Variants of a helical minibinder against an SCP2 domain protein

The target was an SCP2 domain-containing protein from Pseudonocardiaceae. The site lay along a stretch of helices and the strand and loops adjoining them, where small nonpolar side chains and accessible backbone groups were bordered by basic residues. All structures and outcomes described here were predicted by computation, and none was measured in an experiment.

Target sequence: MAGFATVDEVNTYIGGIFERALQDENIGPKLAATGMVLRMNFTDPDSAVTVDLVAKKVLTGAEALVDADAELSMSSDTANRYWQGKVSLPLALAKGKLKIGGSAAQLLKLAPITKDLYPVYVDMLTADNRTDLIVS

Starting binder sequence: SKLLKYILIGIIIIAIVAPSIAILIREYRHGGPLYDDGEPPESPEELRIRISRLIRFGRRLLREVAEEARRNQ

Modelled complex:
């Protein structure tokens, strides 16, 4: 199975990892310091998740469809693989698997700290018995 | 200290964007994909456009960092 089957799964896991990051004592303040609104647009299934990193809010559904400082576009499969540490950012950018728009310098500053969340993300999948989503 | 922080951010940007550009240049020179991703092959013109966009993207990011560094001196 490639990627998520439903929008609810995207919201649960992609929205969820950002909620966990915002509450983390080390990572949360670093995210908030960017002062940005980040919109993520997904395919397969079509959905969106928007994160206001200062307000510490994760917006889903129709509420995610707002103007943002930066935008990311990718498939739900790419998003799931990224949070498990299975995506090379240079390769994904080169092959068009990831598209980045807007104020991207602030977004790319986040890249080194997202790797600390990979175990948290895999634990979320494991806790829900979703080993079908774990990439080997 | 503060200058070092902005230099490190610039290095991060180069470490991500420069390899992306290098991959596309090699595919352009090779005449076909070097990595199988299951997508249709891109034409040489499509590759040229993406290379140009990535170069502009990388230059814009480095400019953003430089402007932020000036504001915080």
């Amino acid at each position: 199975m490639a990627g998520f089957a439903t929008v609810d799964e995207v919201n649960t896991y992609i929205g969820g990892i950002f909620e966990r990051a915002l509450q983390d004592e080390n990572i949360g303040p670093k995210l908030a310091a960017t002062g940005m609104v980040l919109r993520m647009n997904f395919t397969d299934p079509d959905s969106a998740v928007t994160v206001d990193l200062v307000a510490k809010k994760v917006l889903t559904g129709a509420e995610a469809l707002v103007d943002a400082d930066a935008e990311l576009s990718m498939s739900s499969d790419t998003a799931n693989r990224y949070w498990q540490g299975k995506v090379s950012l240079p390769l994904a950018l080169a092959k068009g698997k990831l598209k980045i728009g807007g104020s991207a310098a602030q977004l790319l500053k986040l890249a080194p700290i997202t790797k600390d969340l990979y175990p948290v993300y895999v634990d979320m999948l494991t806790a829900d018995n979703r080993t079908d989503l774990i990439v080997s | 200290s503060k200058l070092l922080k902005y230099i490190l951010i610039g290095i991060i940007i180069i470490a991500i964007v420069a390899p992306s550009i290098a991959i596309l240049i090699r595919e352009y020179r090779h005449g076909g994909p070097l990595y199988d991703d299951g997508e249709p092959p891109e034409s040489p013109e499509e590759l040229r456009i993406r290379i140009s966009r990535l170069i502009r993207f990388g230059r814009r990011l480095l400019r953003e960092v430089a402007e932020e560094a000036r504001r915080n001196q």

The 73-residue binder consisted of two helices joined by a loop. Its first helix ran across target Pro90, Leu91 and Ala94, while its second reached from target Ala94 to Ile100, Ala104 and Ala105. Binder Glu27 and Asp37 formed salt bridges with target Lys95. Each trial was made on, and compared with, the best design up to that point, called the working design.

Trial 1. Arg50Met, in the second helix, was predicted to strengthen binding greatly. The arginine had hydrogen-bonded to the backbone of target Ala94 and rested against Lys95, whereas methionine made nonpolar contact with both. The binder also shifted: its Leu24 reached target Leu91, its Asp36 paired with target Arg81, and its Arg53 took over the bond to Ala94. Binder Ile9, Ile16 and Pro19 gave up their packing against target Lys109, Leu89 and Pro90, respectively. Removing a positive charge beside Lys95 plausibly let the binder settle more comfortably. This variant became the working design.

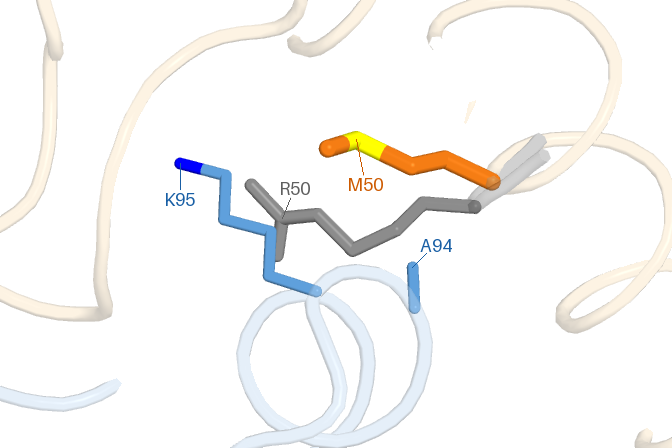
Arg50Met beside target Ala94 and Lys95, with the old binder laid onto the new pose, the old side chain in gray, the new one in orange and target residues in blue. Throughout, dashed lines are the polar contacts of just the one model drawn; the text goes by what most predictions agree on, which may be fewer bonds.

Trial 2. Asp37Met, in the binder's loop, left predicted binding unchanged. The aspartate had touched target Val87, Leu91 and Lys95, forming a salt bridge with the lysine. Methionine lost Lys95 and spread across Val87, Ser88, Leu91 and Ala92, so added packing may have offset the missing charge pair. The edit was not kept.

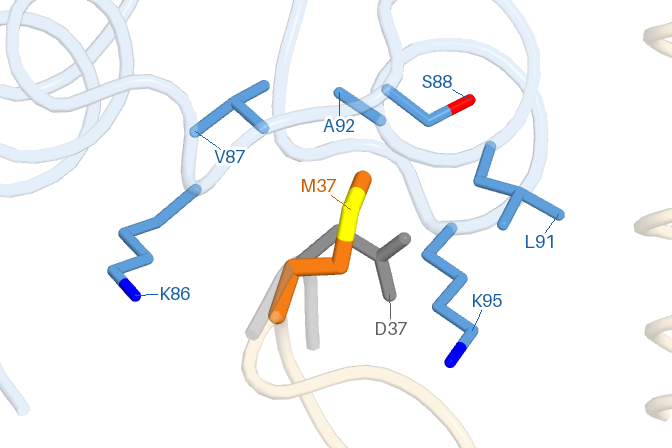
Asp37Met with target Lys86, Val87, Ser88, Leu91, Ala92 and Lys95.

Trial 3. Asp36Glu/Leu54Trp came out far behind in the prediction. In the binder's loop, Asp36 had been paired with target Arg81, and on the second helix Leu54 had sat against target Pro90 and Ala94. The variant could not be placed reliably on the target, so its contacts were unknown. Tryptophan may have been too bulky for that close approach, or the longer acid may have upset the loop, but neither edit was tested alone. Both were discarded.

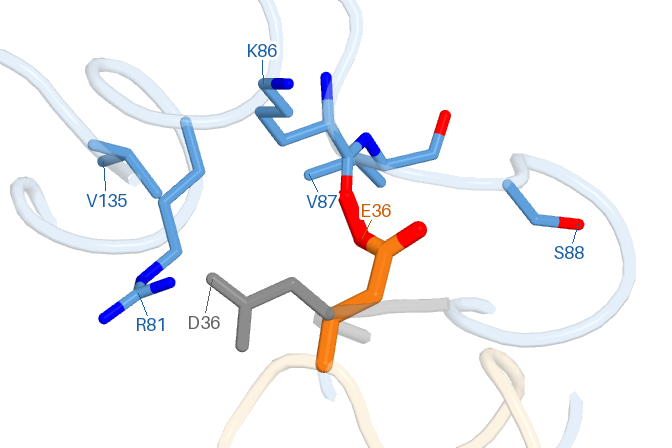
Asp36Glu with target Arg81, Lys86, Val87, Ser88 and Val135.

Trial 4. Met50Glu was computed to be neutral. Glutamate lay against target Ala94 and Lys95 as methionine had, and formed no salt bridge with the lysine. That an acid served as well as a nonpolar residue suggested that the earlier gain owed more to losing arginine than to acquiring methionine. The working design retained Met50.

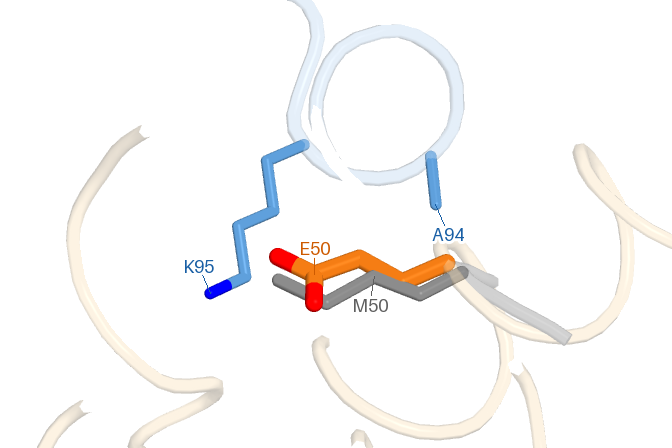
Met50Glu next to target Ala94 and Lys95.

Trial 5. With Glu64Asn, late in the second helix, predicted binding stayed about the same. Glutamate had hydrogen-bonded to target Ser103 and to the backbone of Ala104 and Ala105. The shorter asparagine kept the bond to Ala104 and still touched Ala105. Elsewhere, binder Glu68 gained a salt bridge with target Lys109, while binder Leu61 lost contact with Ala105. These changes may have balanced one another, and Glu64 stayed.

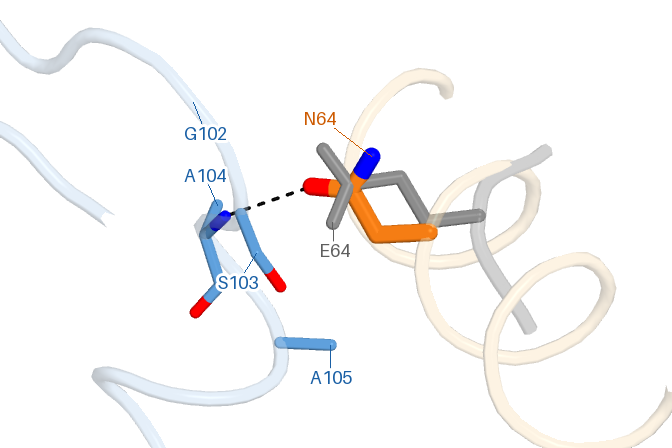
Glu64Asn with target Gly102, Ser103, Ala104 and Ala105.

Trial 6. Arg53Glu, on the second helix, came out level with the working design in the prediction. Glutamate preserved the packing against target Ala94 but could not replace arginine as a hydrogen-bond donor to its backbone. Since even a charge reversal was tolerated, that bond appeared to contribute little on balance. The edit was not carried forward.

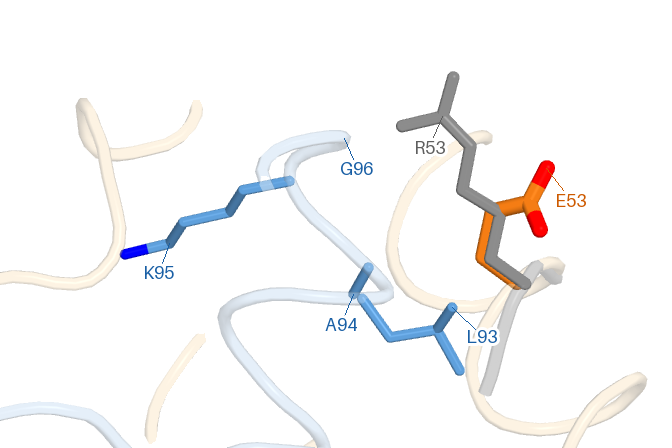
Arg53Glu near target Leu93, Ala94, Lys95 and Gly96.

Trial 7. Ile23Val, in the first helix, was predicted neither to strengthen nor to weaken binding. Valine is one carbon smaller than isoleucine but similarly branched, and it still reached target Leu91. The smaller nonpolar group was apparently sufficient, though it offered no advantage, and Ile23 remained.

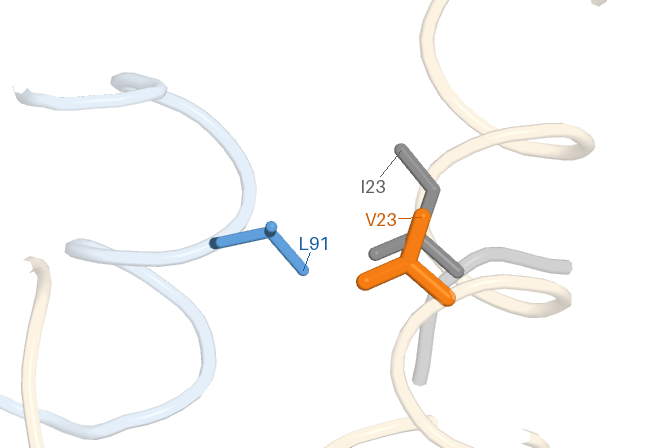
Ile23Val against target Leu91.

Trial 8. The Ser20Glu variant was expected to bind about as well as the working design. Serine, on the first helix, had only grazed target Pro90 and Leu91. Glutamate hydrogen-bonded to target Ser88 and leaned on Pro90, which binder Phe57 now also touched. The cost of drawing a carboxylate partly out of water may have cancelled the value of these contacts. Serine was retained.

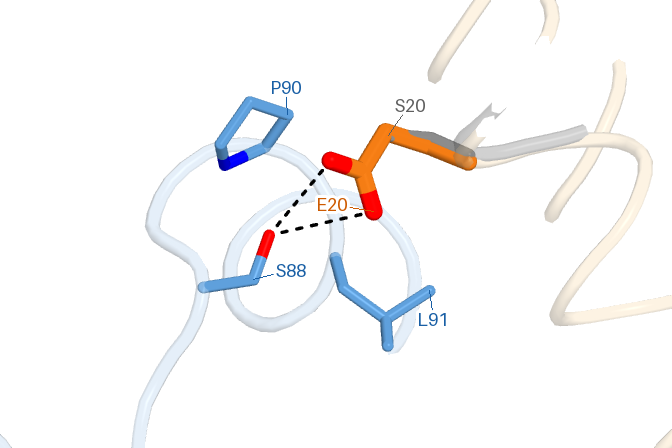
Ser20Glu with target Ser88, Pro90 and Leu91.

Trial 9. Arg53Gln made no appreciable difference to predicted binding. Like glutamate before it, glutamine stayed against target Ala94 without the backbone hydrogen bond. Positive, negative and neutral side chains had now fared alike, suggesting that charge mattered little at this position. Arg53 was left in place.

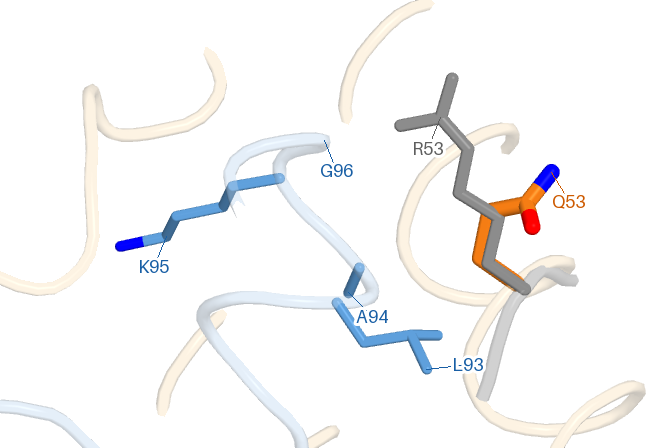
Arg53Gln near target Leu93, Ala94, Lys95 and Gly96.

Trial 10. Leu24Gln, in the first helix, was predicted to weaken binding severely. Leucine had packed against target Leu91 alongside binder Ile23, and with glutamine no dependable arrangement of the complex emerged. The two side chains are of similar size, so the likely cause was a polar amide placed in a hydrophobic contact, where it would lack hydrogen-bond partners. The edit was rejected.

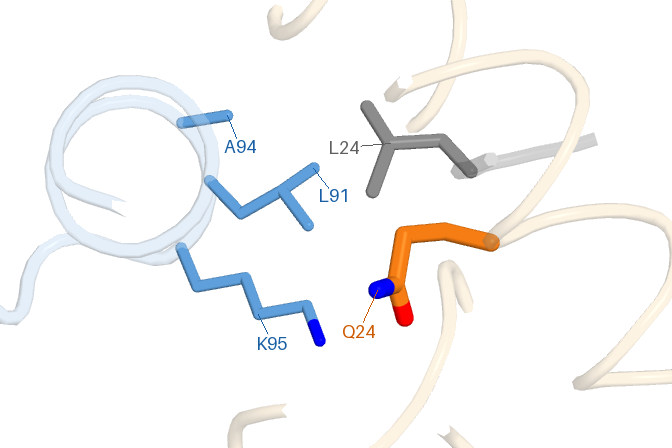
Leu24Gln, with the variant laid onto the earlier design's pose, beside target Leu91, Ala94 and Lys95.

Trial 11. Leu61Lys, on the second helix, was computed to be unfavorable. Leucine had covered target Ala104 and Ala105, and lysine kept those contacts while extending to Leu108. Its binder neighbor Arg60, however, lost its packing against target Ile100 and Ala104 and its hydrogen bond to the backbone of Gly102. A charge on this nonpolar patch was probably costly, and may also have pushed the adjacent arginine away. The working design kept Leu61.

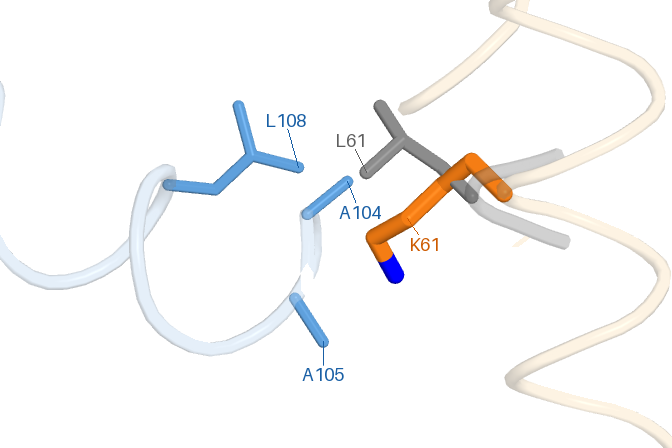
Leu61Lys with target Ala104, Ala105 and Leu108.

Trial 12. After Met50Trp, predicted binding was unchanged. The indole occupied the same surface of target Ala94 and Lys95, and the backbone of binder Glu39 picked up a hydrogen bond to Lys95. Position 50 evidently had room for a large ring but gained nothing from it, consistent with the idea that avoiding arginine was what counted. Methionine again stayed.

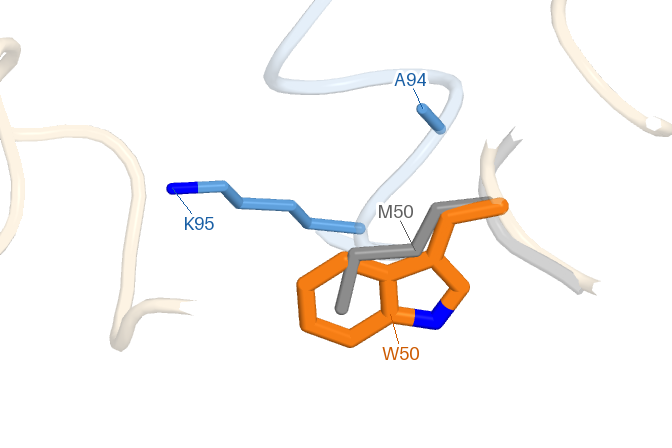
Met50Trp next to target Ala94 and Lys95.

Trial 13. Ile12Ala/Tyr35Gly came out ahead in the prediction. Position 12, on the first helix, had no persistent contact with the target before or after. In the loop, Tyr35 had lain against target Ser88 and Leu91, whereas glycine merely brushed Lys86, so the contacts alone did not explain the gain. Glycine may have let the loop bend more easily next to binder Asp36 and Asp37, but the effects of the two edits could not be separated. Both entered the working design.

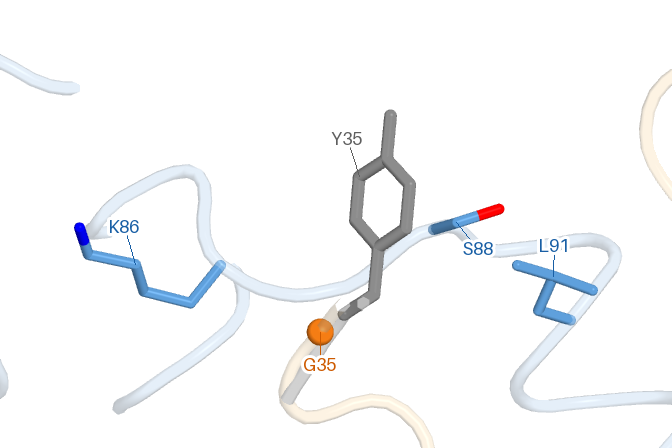
Tyr35Gly with target Lys86, Ser88 and Leu91.

Trial 14. The Pro19Glu variant was expected to be a stronger binder. Neither residue made lasting contact with the target, and the only change noted at the interface was that binder Phe57 lost its contact with target Leu108. The explanation may lie within the binder: proline cannot donate a backbone hydrogen bond and tends to bend a helix, so glutamate could have steadied the first helix. The edit was carried forward.

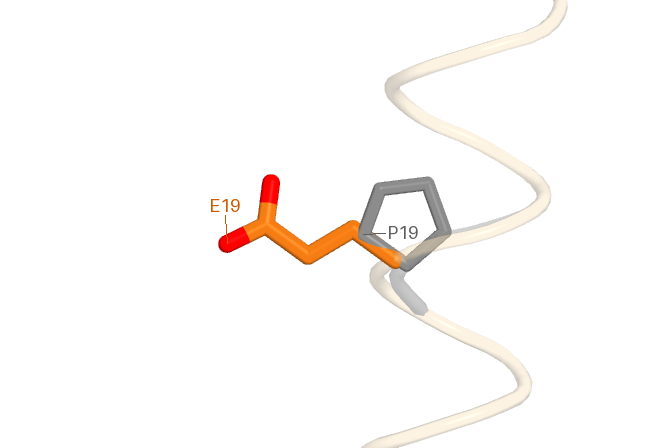
Pro19Glu, with no target residue near enough to be drawn.

Trial 15. Glu39Asn, in the loop, was computed to have no real effect on binding. Both side chains only skimmed target Lys95. The glutamate had formed no salt bridge there, which probably explains why its charge was dispensable. The edit was not adopted.

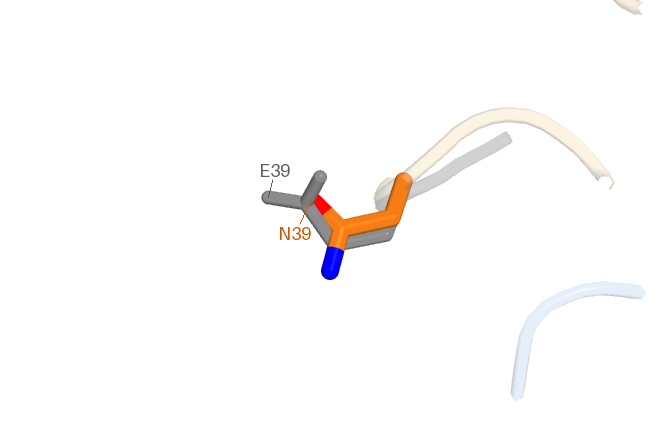
Glu39Asn, with no target residue close enough to be shown.

Trial 16. Ile16Met, on the first helix, finished even with the working design in the prediction. Isoleucine had scarcely reached target Pro90 and Leu108, and the longer methionine settled against both. The price of ordering a flexible side chain may have absorbed the benefit of closer packing. Ile16 was retained.

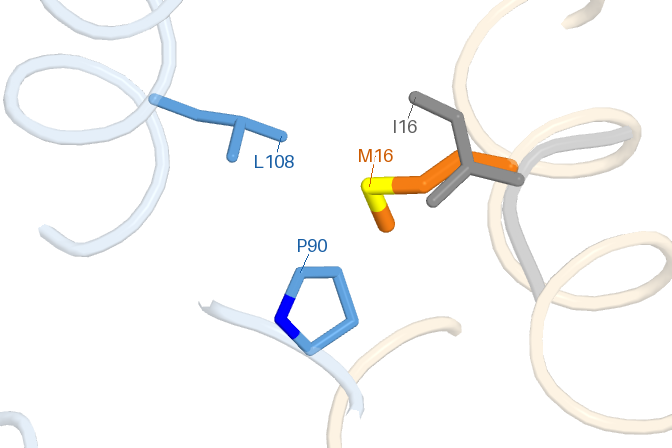
Ile16Met with target Pro90 and Leu108.

The best design overall carried Ile12Ala/Pro19Glu/Tyr35Gly/Arg50Met. It was predicted to bind far more strongly than the starting design, and its interface was modelled with confidence.

Final binder sequence: SKLLKYILIGIAIIAIVAESIAILIREYRHGGPLGDDGEPPESPEELRIMISRLIRFGRRLLREVAEEARRNQ

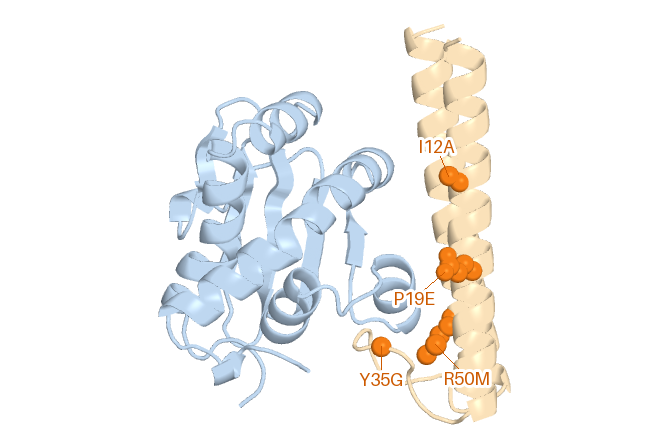
The whole final complex, with the target in pale blue, the binder in pale orange and the side chains that differ from the start as orange spheres.

Against this target, the predictions favored nonpolar side chains over two patches. Around target Pro90, Leu91 and Ala94, these were binder Ile23, Leu24 and Leu54. Position 23 tolerated valine, but glutamine at 24 was very damaging. Around target Ile100, Ala104, Ala105 and Leu108, they were binder Ile13, Phe57 and Leu61, with leucine preferred to lysine at 61.

Polar contacts framed these patches in the final model. Binder Asp36 paired with target Arg81, binder Glu27 and Asp37 paired with target Lys95, and binder Arg60 and Glu64 bonded to the target backbone between Ile100 and Ala105. Asp37 and Glu64 each accepted a replacement without predicted loss, as did Arg53, while Glu27 and Arg60 were never edited. Additional contacts from positions 16 and 20 brought no computed benefit.

The predictions also favored methionine, glutamate or tryptophan over arginine at binder position 50, glutamate over proline at 19, and alanine at 12 together with glycine at 35. They argued against polar or charged replacements for Leu24 and Leu61, and against enlarging Asp36 and Leu54 together.